The starting design was an antibody Fv modelled against a bacterial glutaredoxin, its loops gathered around a short, acidic helix.

Target sequence: MIEIKVLGTGCTKCIKTVEKISKIAKELNINVQVIKETDPEVIMEYGVMTTPAVLINDVNVHSGSIPDRDTIQSWLIN

Starting design: VH: QVQLVQSGAEVKKPGSSVKVSCKASGGTSNKYLLSWVRQAPGQGLEYLGEVVMIIDYENYNKKFKGRVTITADKSTSTAYMELSSLRSEDTAVYYCARLVFGPERGSPAMDYWGQGTMVTVSS VL: DVVMTQSPLSLPVTLGQPASISCRSSQSLVYSPGVNLLNWFQQRPGQSPRRLIYKASNRDSGVPDRFSGSGSGTDFTLKISRVEAEDVGVYYCMQDIERPRTFGQGTKLEIK

Predicted starting complex, target first:
Amino acid sequence: MIEIKVLGTGCTKCIKTVEKISKIAKELNINVQVIKETDPEVIMEYGVMTTPAVLINDVNVHSGSIPDRDTIQSWLIN
Amino acid sequence: QVQLVQSGAEVKKPGSSVKVSCKASGGTSNKYLLSWVRQAPGQGLEYLGEVVMIIDYENYNKKFKGRVTITADKSTSTAYMELSSLRSEDTAVYYCARLVFGPERGSPAMDYWGQGTMVTVSS
Amino acid sequence: DVVMTQSPLSLPVTLGQPASISCRSSQSLVYSPGVNLLNWFQQRPGQSPRRLIYKASNRDSGVPDRFSGSGSGTDFTLKISRVEAEDVGVYYCMQDIERPRTFGQGTKLEIK
């Protein structure tokens, strides 16, 4: 099961990012756990400079915007 | 080392506003949580709100119903807390504090406090 | 809001003796397994607060090792193994699990 962490402070882009990842994973029938991290101290401990930020296996793979479908698919399929 | 220096004591009338400054010297990190906390005479600590500028994060204690605004001026390394519609119950020492994060994940964060600013609200 | 309850509120202690301060939260402070978002602060007379302990059991830089924090979930303890004169002041617990962050009422430590 893929664990995807979305770092964000509850902004609109952050919420939409969580929803989009979850939706696409469901459409692809891929089992994921999307963890929404909103604590500013935890977000800062990851060293990110912009939100939303997306982490897979604790590696920042995307930040600063809502990821597009092709990008999300690349994370889920490999 | 970061040193936080706050503006001087103020005496205000009910219904007015106060703006307390908090200037940082030393350190150049923009990776910090800025907090404001107050302490009424002889009483405990009360959290007002917090901001993290680099991720556009802010959160205010809803007890104050929008009377608190926290801002920062990056060019002068100065933060501000404004409390509006002052009441006698707002008489307190107001503290700014910074939680400064290290450069890497897992680095210890450092806790720094200003000296406090006495705000007295009296008619 | 998360309510933090400290006990005792007044703690007279003989120099060189241990002291123990309890803090209980109205809800769990567990962020993740083994991580509890509970802090302890010291405020000496006439001074700003200073953090002693973060994440329940980690001493902040420069804090003497006679201070220790323990506990999990809703029940937490700050211990001072041998009280010194400089330890006089008010001790506060504070939770970071929810906003607004909330403090306990404070425990005033005095030398008797």

Binder residues carry H: or L: for the heavy or light chain, target residues have no prefix, and numbering is sequential along each chain. All structures and binding outcomes here are computational estimates, and none has been measured.

The heavy chain supplied most of the packing, with H:K31, H:V52, H:I54, H:I55 and H:F101 surrounding M44. The light chain supplied salt bridges, pairing L:R99 with D39, L:R101 with E41 and L:K55 with E45. Each variant was compared with the best design up to that point, called the parent sequence.

H:E104→R + L:R101→E was predicted to be harmful. H:E104 had only grazed E45, whereas L:R101 had paired with E41. The variant could not be placed reliably, but putting an acid opposite E41 plausibly turned attraction into repulsion.

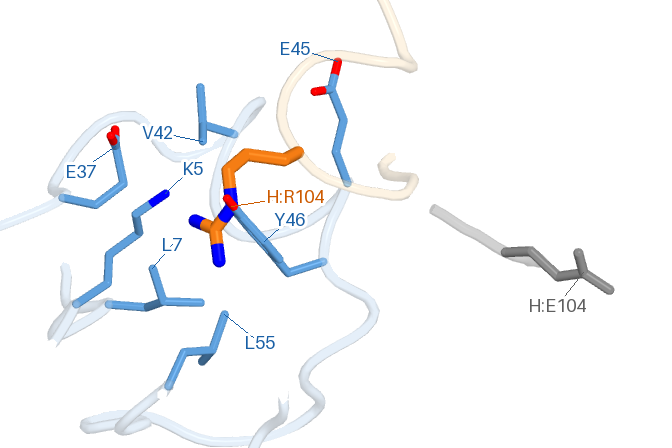
H:E104→R overlaid on the parent's pose near V42, E45 and Y46, with the old side chain gray, the new one orange and target residues blue. The close-ups each come from a single predicted structure, whose polar contacts are dashed; the text counts only contacts that most of the models share.

With H:E104→R + L:R101→K, computed binding also went down, and again no dependable pose emerged. Lysine kept the positive charge, so either E41 preferred arginine's reach and forked tip, or the shared heavy-chain edit was costly.

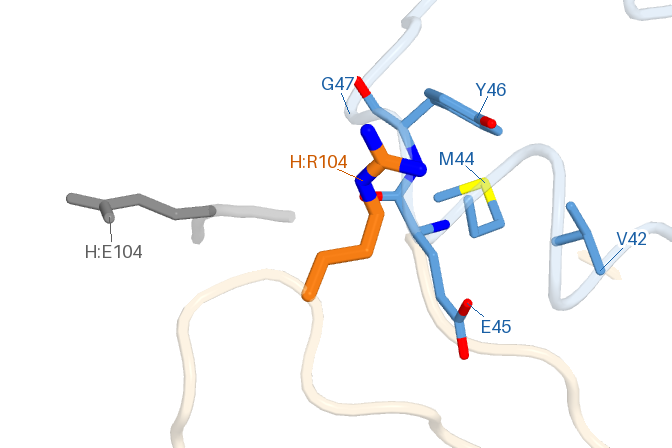
H:E104→R overlaid on the parent's pose beside M44, E45 and Y46.

L:Y31→K was expected to give a much stronger binder and became the parent sequence. The tyrosine in CDR-L1 had hydrogen-bonded to E37 and rested against V42. Lysine formed a salt bridge with E37 instead, probably a better match for this acidic patch. Elsewhere, H:R105 gained a hydrogen bond to the D58 backbone.

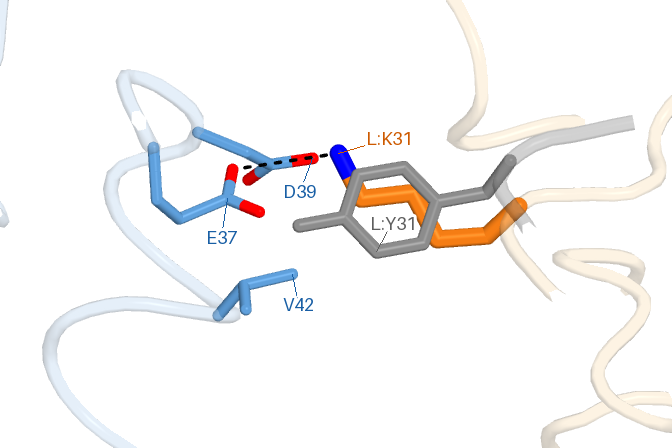
L:Y31→K with E37, D39 and V42.

H:L99→H + H:R105→L was far inferior by the score. In CDR-H3, H:L99 had lain against E41, while H:R105 had touched Y46 and held D58 through a salt bridge and a backbone hydrogen bond. A leucine side chain can make neither polar link, although the uncertain pose left the blame unassigned.

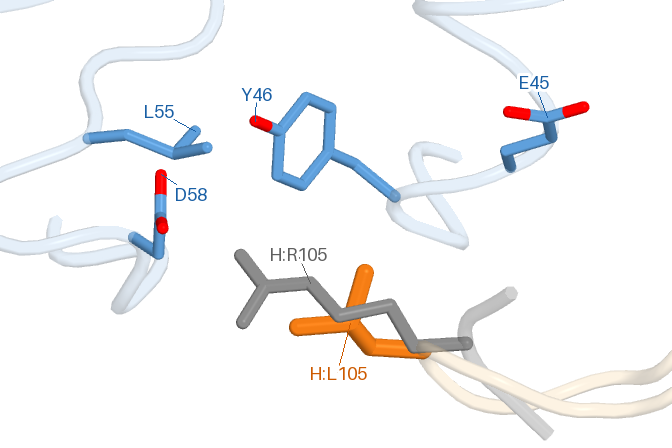
H:R105→L with E45, Y46, L55 and D58.

Computed binding fell sharply for H:Y57→L + L:P33→R. The H:Y57 ring had covered T9 and P40, and L:P33 had made no lasting contact. The new pose was unreliable, but losing the ring's broad face or the proline's restraint on CDR-L1 could have mattered.

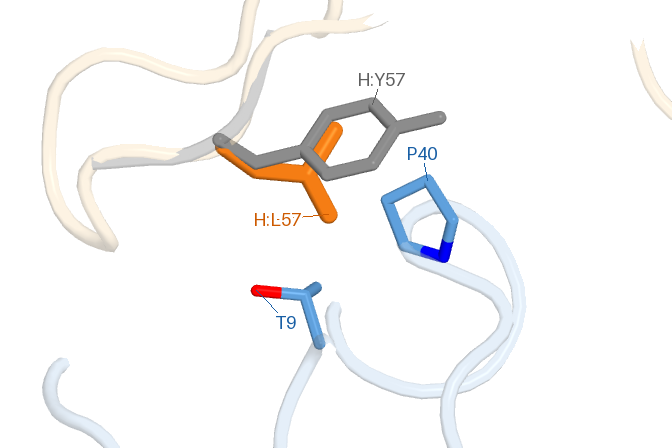
H:Y57→L overlaid on the parent's pose next to T9 and P40.

H:R105→K + L:K55→M was predicted to be very harmful, and gave no trustworthy pose. Neutral methionine could not preserve the salt bridge from CDR-L2 to E45, and lysine may have been a poor substitute for arginine at Y46 and D58.

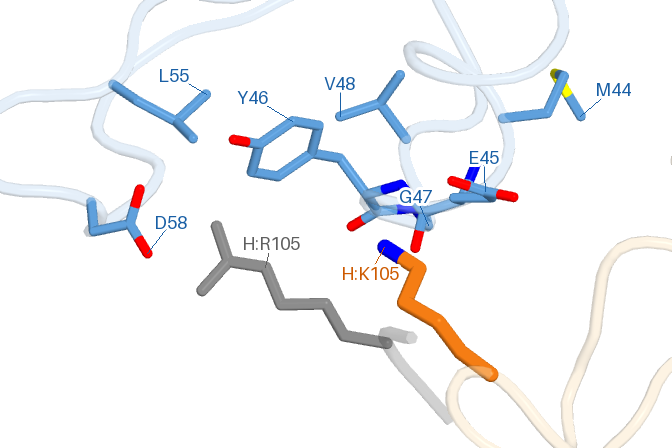
H:R105→K overlaid on the parent's pose near E45, Y46 and D58.

H:K31→R was superior by the score and was carried forward. Lysine at this CDR-H1 position had leaned on M44 and M49. Arginine kept those contacts, reached G47 and hydrogen-bonded to the backbones of M44 and V48. Since the charge was unchanged, the gain likely came from the guanidinium group, which can donate hydrogen bonds in several directions.

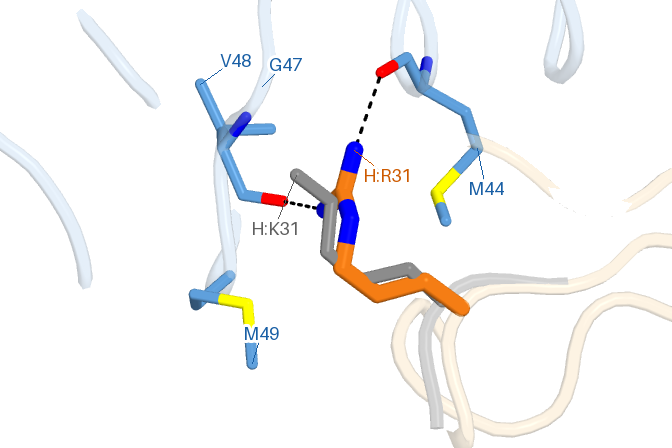
H:K31→R with M44, G47, V48 and M49.

H:I55→T was expected to make a much weaker binder. Isoleucine in CDR-H2 had spanned P40 and T51, but the smaller, more polar threonine retained only T51. New contacts from H:V52 to P40 and from L:K31 to D39 apparently could not make up for the lost hydrophobic bulk.

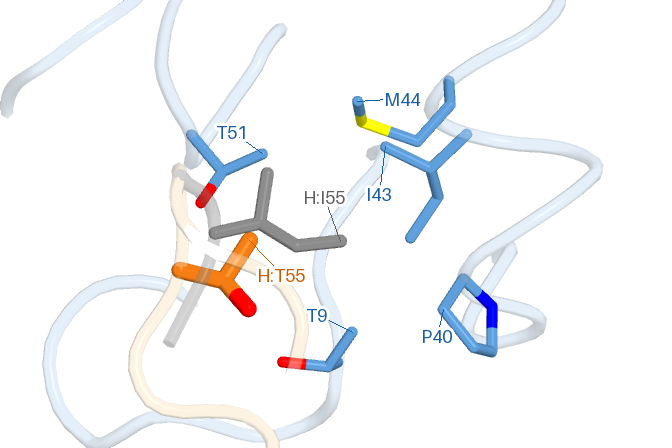
H:I55→T among T9, P40, I43, M44 and T51.

Computed binding went up with H:M53→P + L:D96→S, and both edits joined the parent sequence. L:D96 in CDR-L3 had held a negative charge close to E41, whereas neutral serine merely brushed D39 and E41. H:L33 also regained its starting contact with E41. Relief of repulsion was a likely explanation, though proline may have helped shape CDR-H2, where neither it nor the methionine touched the target consistently.

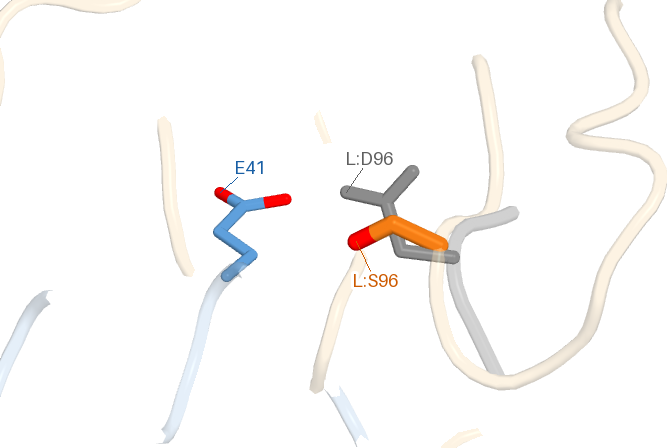
L:D96→S beside E41.

H:F101→N + H:P103→A lowered computed binding greatly. Phenylalanine had stretched across E41, M44 and E45; asparagine hydrogen-bonded to both glutamates but left M44. The edit at H:P103 traded a faint contact with G47 for one with E45. H:R31 also lost its packing on M44 and its backbone hydrogen bonds, suggesting that the new polar links were poor compensation for a disrupted cluster.

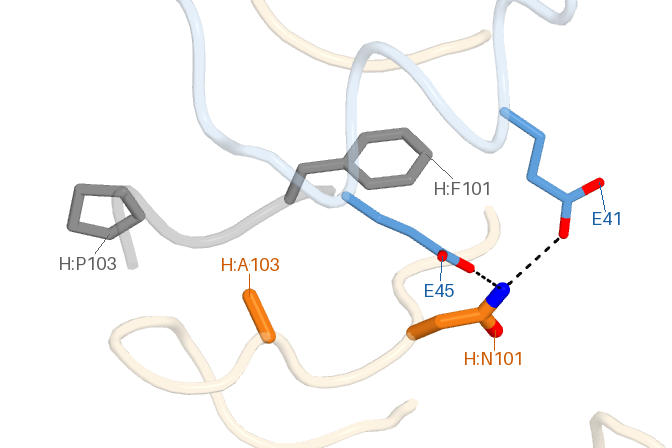
H:F101→N + H:P103→A near E41 and E45, with the parent overlaid on the variant's pose.

By the score, H:L99→Y + L:K55→T was markedly inferior. Tyrosine, despite its size, hardly met E41 where leucine had packed against it. Threonine, short and uncharged, gave up the salt bridge to E45. Either loss could have contributed.

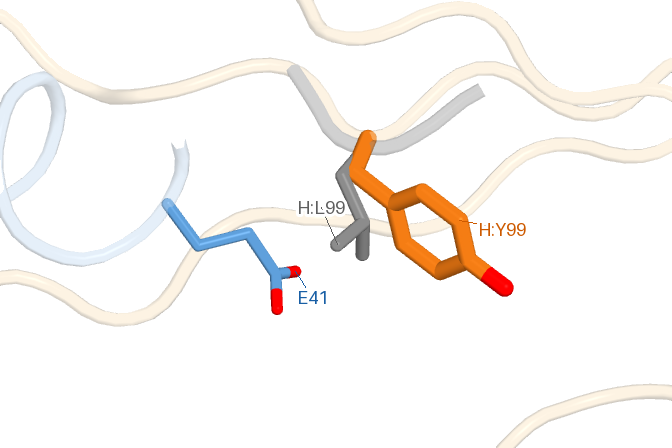
H:L99→Y beside E41.

H:I54→V + L:K31→Y was predicted to be harmful. Valine kept isoleucine's contacts with M44 and M49. The restored tyrosine lay along E37, D39 and V42 but offered E37 a hydrogen bond in place of a salt bridge, while H:I55 gained I43 and H:L33 lost E41. Given the earlier benefit of L:Y31→K alone, the missing charge was the likelier cause.

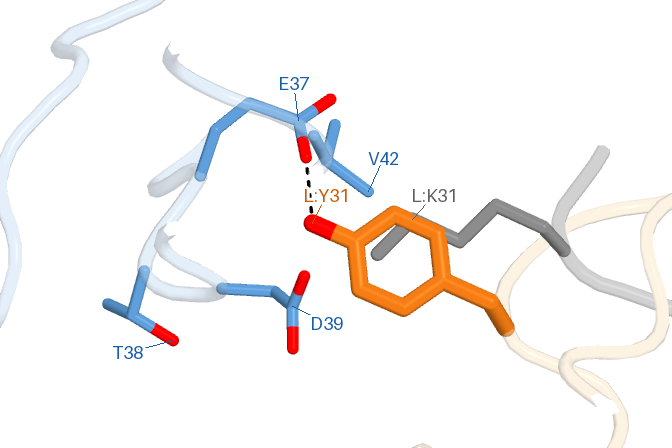
L:K31→Y with E37, T38, D39 and V42.

A weaker binder was expected from H:L99→K + H:R105→E. Lysine stayed against E41 and added a salt bridge to it, while L:R99 reached P40 and L:R101 paired with D39. Glutamate still touched Y46 but lost arginine's links to D58, and that charge reversal may have outweighed the additions.

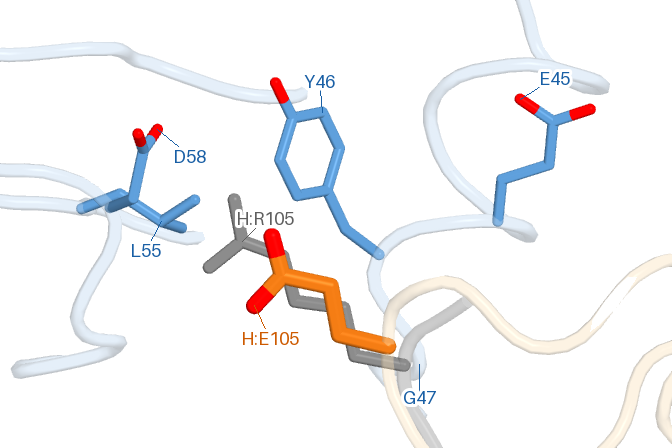
H:R105→E with E45, Y46, G47, L55 and D58.

H:L33→Y sent computed binding steeply down. Leucine in CDR-H1 had sat against E41, and tyrosine touched both E41 and P40. The contacts did not explain the drop, though the ring may have been too bulky for the site.

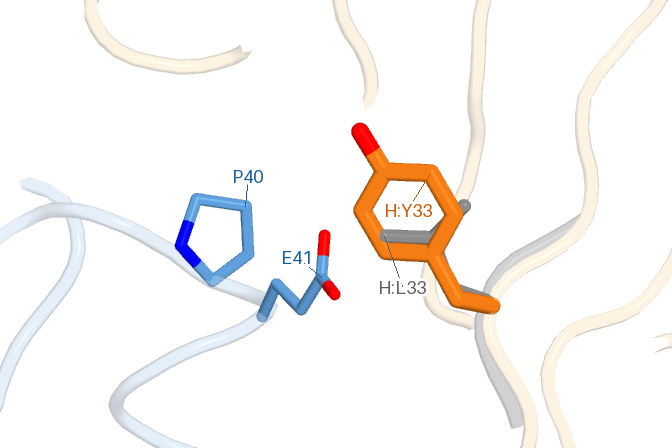
H:L33→Y beside P40 and E41.

L:K55→R was predicted to be harmless but no real help, so the parent sequence stayed. Lysine's salt bridge to E45 gave way to a glancing contact. A positive charge nearby may have been enough without a precise pairing.

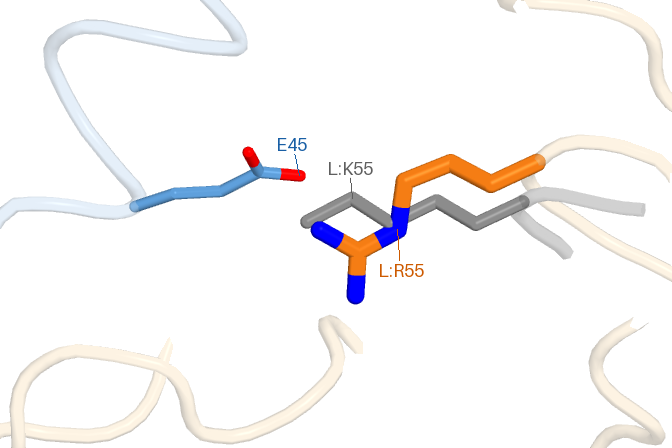
L:K55→R beside E45.

H:V52→S + L:R101→Y came out far inferior by the score. Valine had provided a nonpolar surface for M44, and arginine a countercharge for E41. The replacements removed both properties, a plausible cause, though there was no reliable pose to inspect.

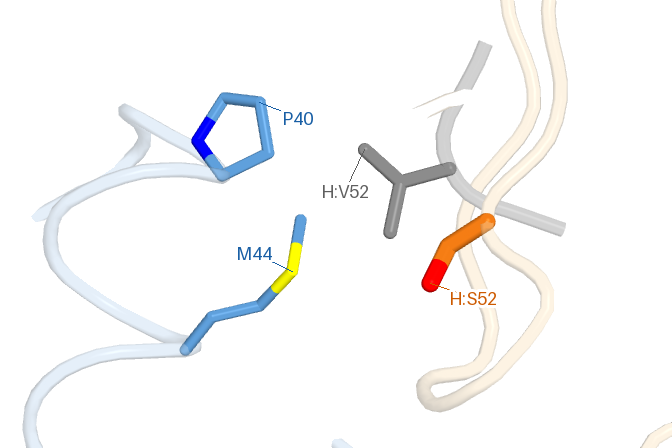
H:V52→S with P40 and M44.

The best design overall combined H:K31→R + H:M53→P + L:Y31→K + L:D96→S. It had a confidently modelled interface and was expected to be a much stronger binder than the start.

Final design: VH: QVQLVQSGAEVKKPGSSVKVSCKASGGTSNRYLLSWVRQAPGQGLEYLGEVVPIIDYENYNKKFKGRVTITADKSTSTAYMELSSLRSEDTAVYYCARLVFGPERGSPAMDYWGQGTMVTVSS VL: DVVMTQSPLSLPVTLGQPASISCRSSQSLVKSPGVNLLNWFQQRPGQSPRRLIYKASNRDSGVPDRFSGSGSGTDFTLKISRVEAEDVGVYYCMQSIERPRTFGQGTKLEIK

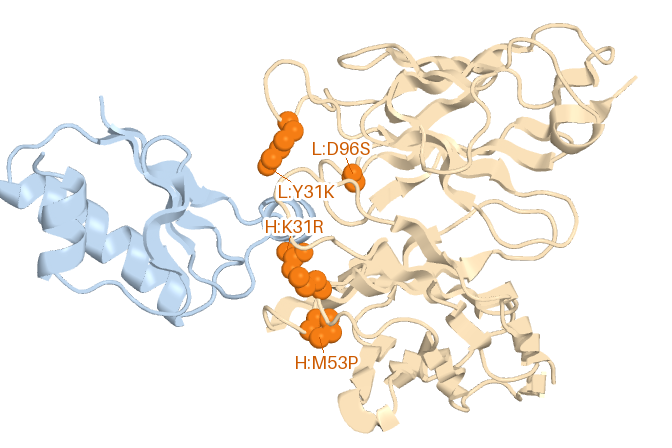
The whole final complex, with the target pale blue, the binder pale orange and side chains that differ from the start as orange spheres.

For this glutaredoxin, the predictions favored positive charges facing the acids: L:K31 at E37, L:R99 at D39, L:R101 at E41, lysine or arginine at L:55 near E45, and H:R105 at D58. The clearest evidence was for L:K31, while L:R99 was never varied. Around P40, M44 and M49 they favored nonpolar or aromatic packing from H:V52, H:I54, H:I55, H:Y57 and H:F101, with H:R31 bonding to the target backbone. Next to E41, the preferred design had leucines at H:33 and H:99 and a neutral serine at L:96.

Single edits argued against a small polar residue at H:55 and a large ring at H:33. Paired edits, whose effects were harder to separate, suggested avoiding acids near E41 or D58, the removal of existing salt bridges, and polar replacements for the hydrophobic side chains around M44.